Interviewer: The target is a DUF982 domain-containing protein from Mesorhizobium: FERPVVVQLSRHAAERVVFDVNDAATILLRDLTRETEKRKAAMDACLRVLRGESHPPAARRAFVAAALEAKILRSD

The starting minibinder is: MSRRELREVLRDALESARRALRRGDRDAYRRYLLFIGLFFERQTGEPIDVNEDEPPEVLERRIRRALAA

Here is the predicted structure of the unmutated complex.
Amino acid sequence: FERPVVVQLSRHAAERVVFDVNDAATILLRDLTRETEKRKAAMDACLRVLRGESHPPAARRAFVAAALEAKILRSD
Amino acid sequence: MSRRELREVLRDALESARRALRRGDRDAYRRYLLFIGLFFERQTGEPIDVNEDEPPEVLERRIRRALAA
């Protein structure tokens, strides 16, 4: 990512720094599991980057939108 | 990514795939399988076969064998 994204999965959790698509995909698969339209869009955007069909800024934007919806976004 | 961390991520992703299948959401199930396959290949450098017509236990077994080697 051109800039890291900082999330906090709960008020008791340590902040997580998301540096790249692999970090974002890990959070989407493990921690951000409620199926919303923004989560689906973030997973699809990460998938396209992993396939070499898109670039990290698009996945970053989609991940930020999903994190904001889930109220875990701290810094972007 | 460590092998242990990769195993944990893929286990959680397979659980999400199982939930999608239990609620009858085949589109979500297919997307989870595609994601798992591409993530595995990205982390290991090796392709893994995914097939939405197989039960998720088949893919789980393939992953387990690949990571044990």

Designer: Every structure and outcome here is computed, and none is measured.

Interviewer: The starting binder has no reliable docking position, so its contacts are unknown. Do D12→Y and L34→F leave it binding better or worse?

Designer: Neither; predicted binding is about equal. Y12 rests against target L29 and R30, while F34 only grazes target L47. The starting design remains our template.

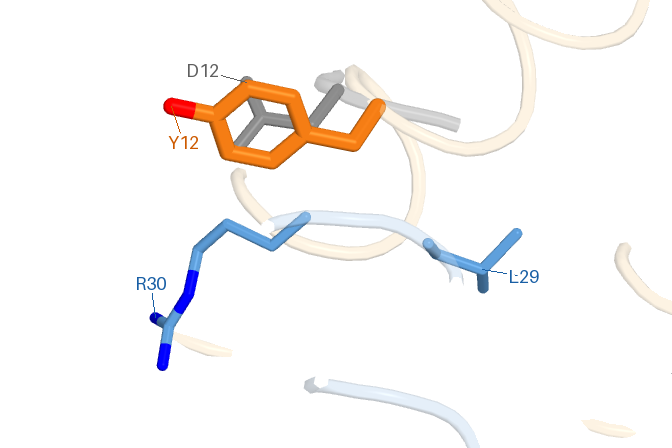
D12→Y beside target L29 and R30, with the old side chain gray, the new one orange and target residues blue. Each close-up shows one of several predicted models, with close polar atoms joined by dashes; the text counts only contacts that most of the models share.

Interviewer: From that same undocked template, how would E8→W, R23→H, L38→Q and R42→W change the interaction?

Designer: They are predicted to weaken it. This variant also lacks a reliable placement, so no contacts explain the decline. The template stays.

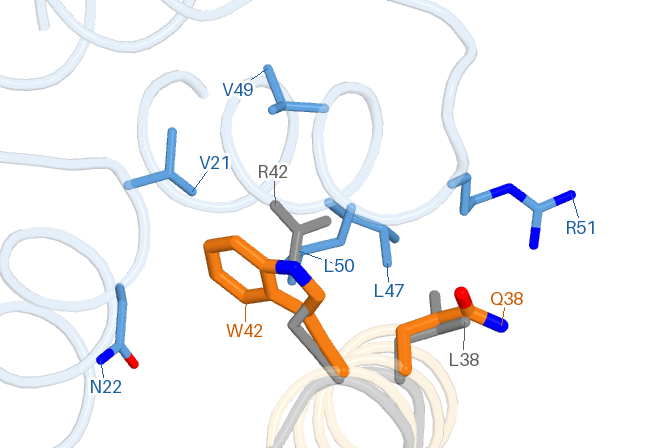
L38→Q and R42→W near target N22, L47, L50 and R51.

Interviewer: Again without known contacts, what is the expected effect of D12→E, S16→N, F39→Y and R42→N?

Designer: They are expected to enhance binding, and this becomes the template. On the binder's first helix, E12 forms a salt bridge with target R30, and N16 hydrogen-bonds to the backbone of target L29. On the second, Y39 lies against target A25, T26 and L29, hydrogen-bonding to T26, while N42 hydrogen-bonds to target N22 and touches target L50. These polar partnerships may orient the binder around a hydrophobic patch, though no single mutation can take the credit.

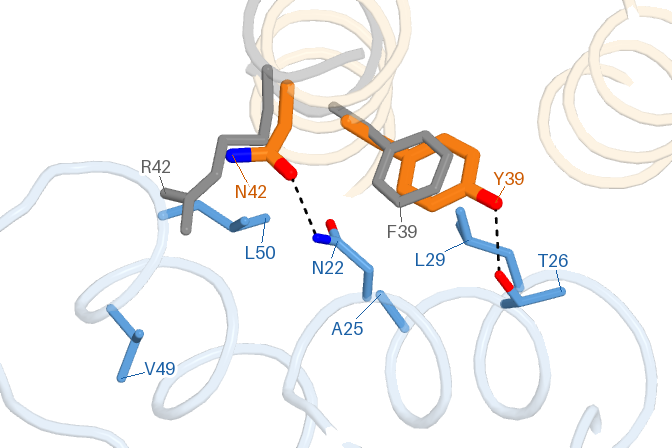
F39→Y and R42→N with target N22, A25, T26, L29 and L50.

Interviewer: Binder V50 sits in a loop without lasting target contact. Is binding better or worse with V50→T?

Designer: Better, in the prediction, so it carries forward. T50 makes no lasting contact either, and the salt bridges from binder E12 and R31 to target R30 and E35 disappear. The contacts don't explain the gain.

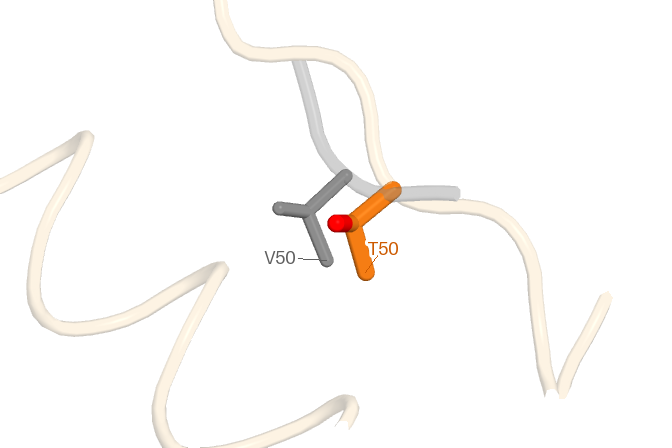
V50→T, with no target residue close enough to draw.

Interviewer: Binder N16 brushes target L29 and R39, while Y32, on the second helix, hydrogen-bonds to target R39 and touches target M43. What would N16→H and Y32→E do?

Designer: They would greatly weaken predicted binding, and both are dropped. Reliable docking is lost. Replacing a ring with a charge beside methionine may be costly, but the histidine could also be responsible.

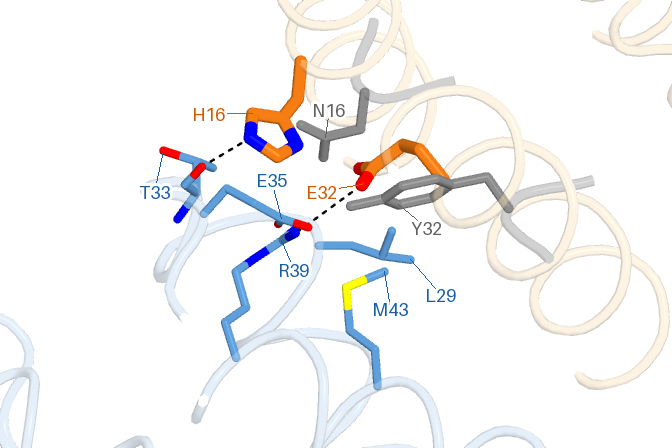
Y32→E and N16→H near target L29, T33, E35, R39 and M43.

Interviewer: On the binder's first helix, E5 and E8 both touch target R30, with E5 forming a salt bridge. What should we expect from E5→L and E8→I?

Designer: Diminished predicted binding, so the template stays. L5 loses contact, I8 only skims that arginine, and binder V9 no longer rests on it. Removing two negative charges near a positive one plausibly hurts, although contacts with target M43 and D44 also disappear.

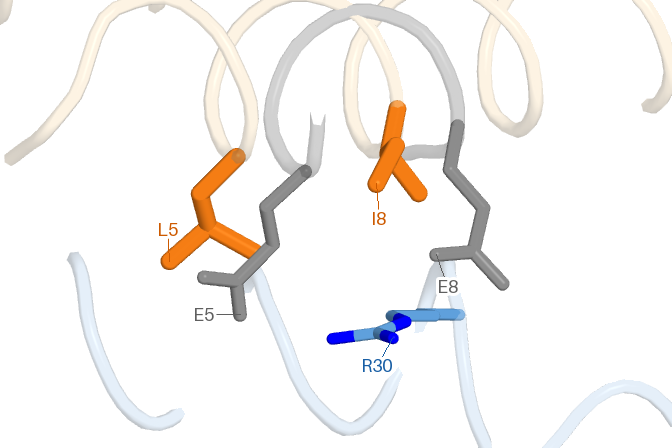
E5→L and E8→I beside target R30.

Interviewer: Binder Y39 covers target A25, T26 and L29 and hydrogen-bonds to T26. Is Y39→E better or worse?

Designer: Worse, by prediction, so tyrosine stays. E39 touches target N22 instead, and binder N42 loses its hydrogen bond there. Salt bridges appear elsewhere, but probably cannot replace a ring that covers nonpolar surface while positioning a hydroxyl.

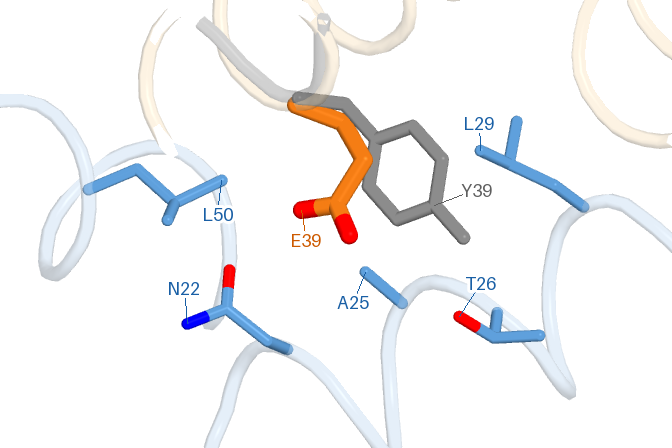
Y39→E with target N22, A25, T26, L29 and L50.

Interviewer: How would E8→R, Y32→F, L38→A and Q43→R change things? In the template, E8 touches target R30, Y32 meets target R39 and M43, L38 rests on target L50, and Q43 grazes target N22 and T26.

Designer: Predicted binding hardly changes, and the template stays. R8 loses contact, while F32, A38 and R43 touch target L29, L50 and N22, respectively. Salt bridges are exchanged elsewhere, so gains and losses may cancel.

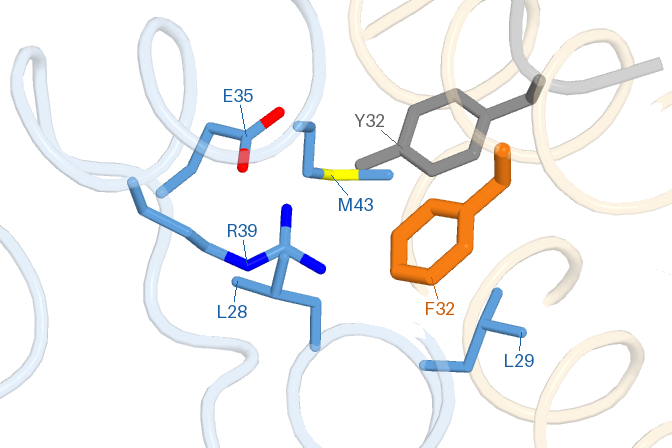
Y32→F among target L28, L29, E35, R39 and M43.

Interviewer: What is the expected effect of Y32→V alone, replacing the tyrosine that meets target R39 and M43?

Designer: It is expected to diminish binding sharply, and is discarded. The binder no longer docks reliably. This template may depend on a ring's reach there, or tolerate valine poorly in its helix.

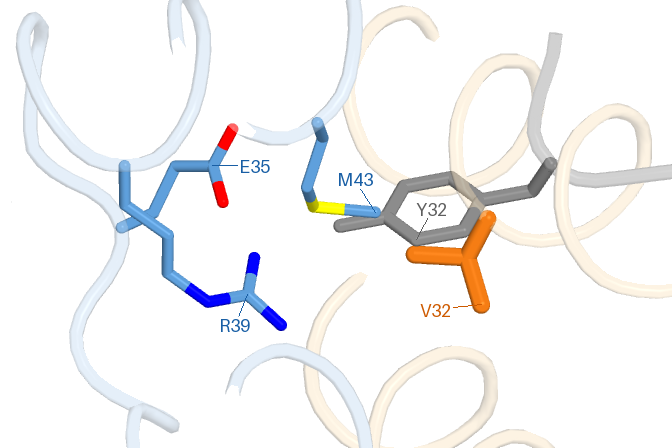
Y32→V near target E35, R39 and M43.

Interviewer: Binder N42 hydrogen-bonds to target N22. Does N42→M leave binding better or worse?

Designer: Far worse, in the prediction, with no dependable placement. Methionine is longer and lacks the amide, so losing that hydrogen bond is a plausible cause. Asparagine stays.

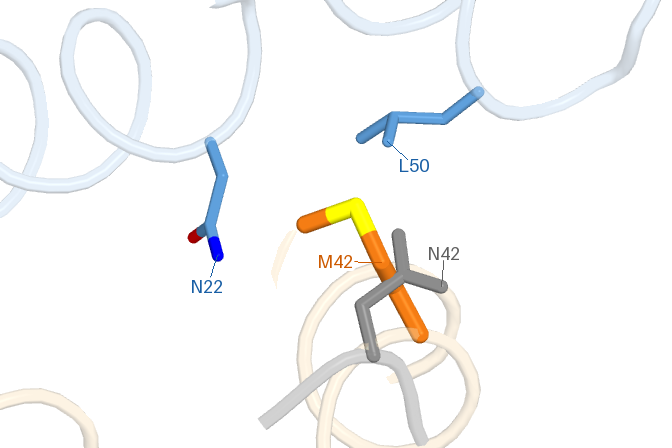
N42→M beside target N22 and L50.

Interviewer: How would V9→A, E12→D, N16→S and F35→M change the interaction? Between them, the first three touch target L29, R30 and R39, while F35 nestles among target A25, L29, M43, C46, L47 and L50.

Designer: They would greatly weaken modelled binding, and none is kept. Docking becomes uncertain. Losing a ring from that hydrophobic patch is a likely contributor, but three other side chains shorten at the same time.

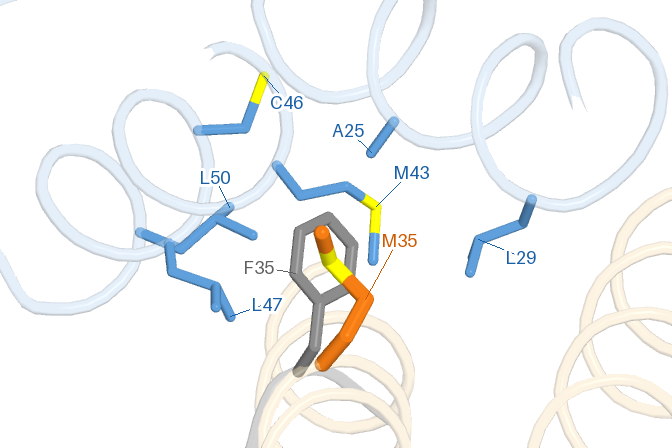
F35→M among target A25, L29, M43, C46, L47 and L50.

Interviewer: What do you expect from N42→Q, at the binder's hydrogen bond to target N22?

Designer: Greatly diminished predicted binding, again without reliable docking, so the template stays. Glutamine keeps the amide but adds a carbon. Together with the methionine result, that suggests the site needs asparagine's short reach.

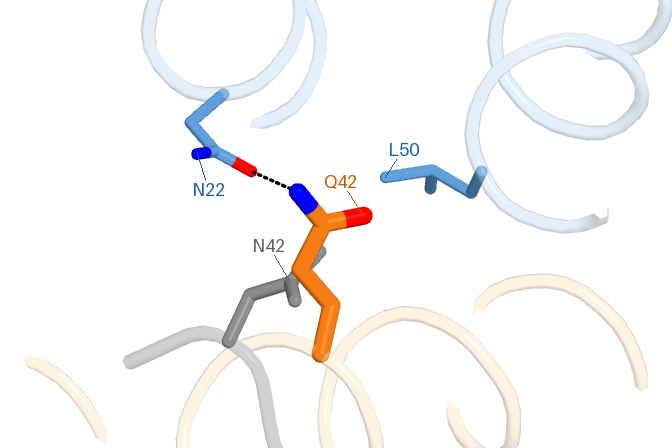
N42→Q beside target N22 and L50.

Interviewer: On the binder's second helix, D27 has no lasting contact and Q43 grazes target N22 and T26. Are D27→E and Q43→N better or worse?

Designer: Better, as predicted, and both join the template. E27 still makes no lasting contact, but N43 hydrogen-bonds to target N22, and binder E8 gains a salt bridge with target R30. The shorter amide may fit more neatly, though its effect isn't isolated.

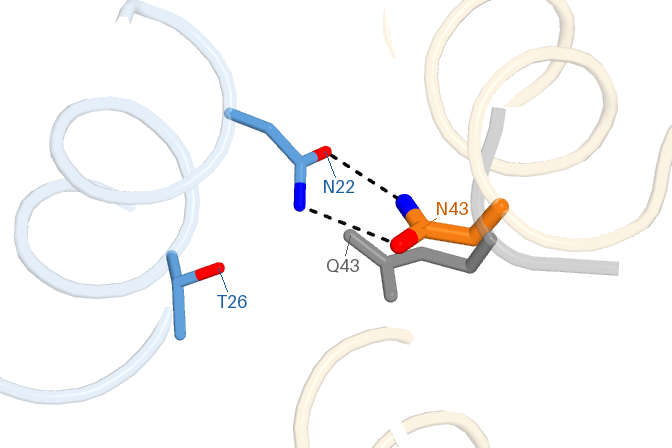
Q43→N beside target N22 and T26.

Interviewer: Binder D53 is a loop residue with no persistent target contact. What would D53→E do?

Designer: It likely wouldn't change predicted binding. E53 keeps the charge and doesn't engage the target either. The template stays.

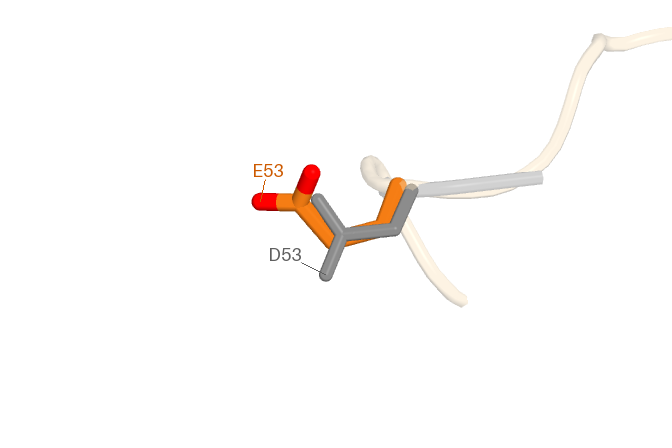
D53→E, with no target residue near enough to show.

Interviewer: Binder E12 touches target R30, and F35 fills the hydrophobic patch. What is the expected effect of E12→N with F35→Y?

Designer: They are expected to diminish binding greatly, and are dropped. N12 still touches target R30, but Y35 loses target C46 and L50, and binder Y32 loses a hydrogen bond to target E35. A hydroxyl may be unwelcome in such nonpolar surroundings, though removing E12's charge could also matter.

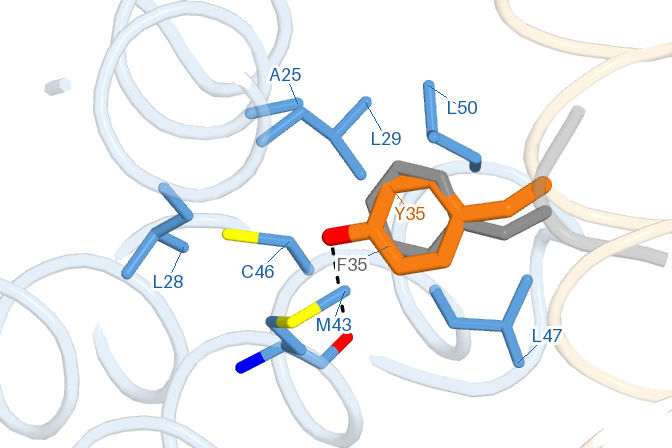
F35→Y among target A25, L29, M43, C46, L47 and L50.

Interviewer: Binder L38 now lies against target L50 and R51. Is L38→A alone better or worse?

Designer: Far better, by prediction, and it enters the template. A38 touches only target L50. Binder E12 and R31 gain salt bridges to target R30 and E35, and R31 also meets target K40, although some contacts go, including binder E5's bridge. A small, helix-friendly residue may let the binder settle more comfortably. In the earlier variant containing alanine here, the other mutations or the different template may have masked this benefit.

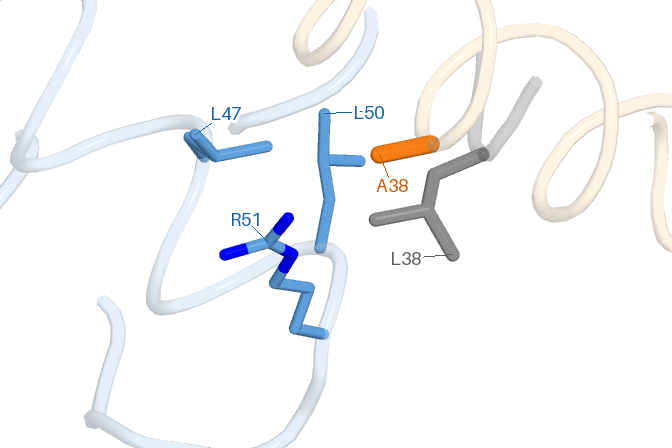
L38→A beside target L47, L50 and R51.

Interviewer: Binder Y32 now touches target L29 and M43 and hydrogen-bonds to target R39. How would Y32→T change the interaction?

Designer: It is predicted to strengthen it, and is kept. T32 has no lasting target contact, while binder N16 gains one with target T33. That hardly explains the gain, given how badly the similarly sized valine fares. Threonine's hydroxyl may matter, or the intervening mutations may make the ring dispensable.

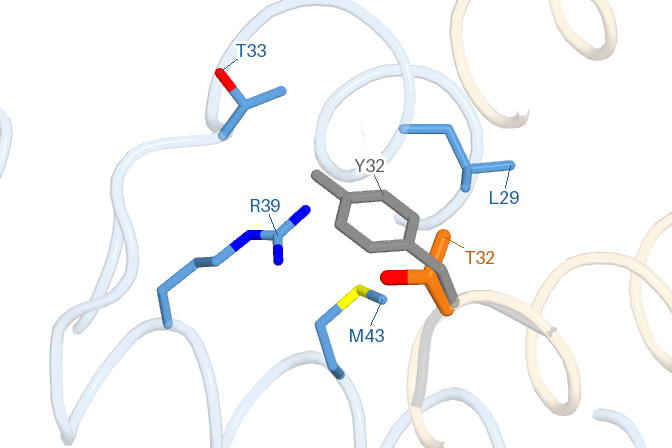
Y32→T near target L29, T33, R39 and M43.

Interviewer: Which design is best overall?

Designer: That last variant, with a confidently modelled interface and far better predicted binding than the start. It carries D12→E, S16→N, D27→E, Y32→T, L38→A, F39→Y, R42→N, Q43→N and V50→T.

Its sequence is: MSRRELREVLREALENARRALRRGDREAYRRTLLFIGAYFENNTGEPIDTNEDEPPEVLERRIRRALAA

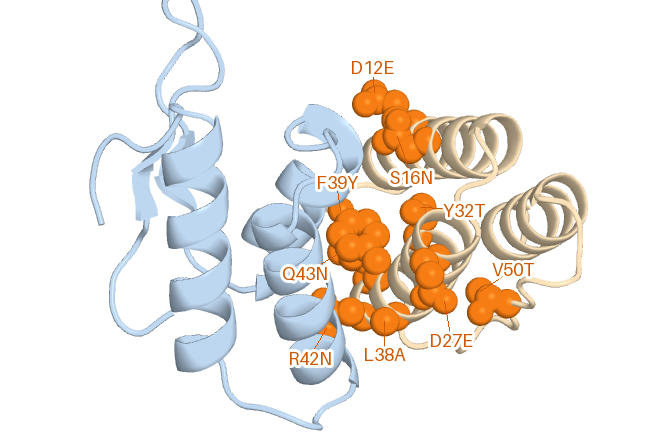
The final complex, with the target pale blue, the binder pale orange and side chains that differ from the start as orange spheres.

Interviewer: What does this target want from a binder?

Designer: The predictions favor a hydrophobic center with well-fitted polar edges. Binder F35 covers target A25, L29, M43, C46 and L47, while V9 and A13 also rest on target L29. Binder Y39 adds a ring and a hydrogen bond to target T26, and a small alanine at binder position 38 suits target L50.

At the edges, they favor short amides: binder N42 and N43 for target N22, and N16 for the backbone of target L29. Binder E12 pairs with target R30, and binder R31 with target E35 and D44.

They disfavor glutamate at binder position 39 and longer side chains at 42. Less certainly, since those mutations come in groups, they disfavor replacing F35 or making E5 and E8 hydrophobic. Binder position 32 may depend on its surroundings, so it is worth revisiting whenever the interface changes.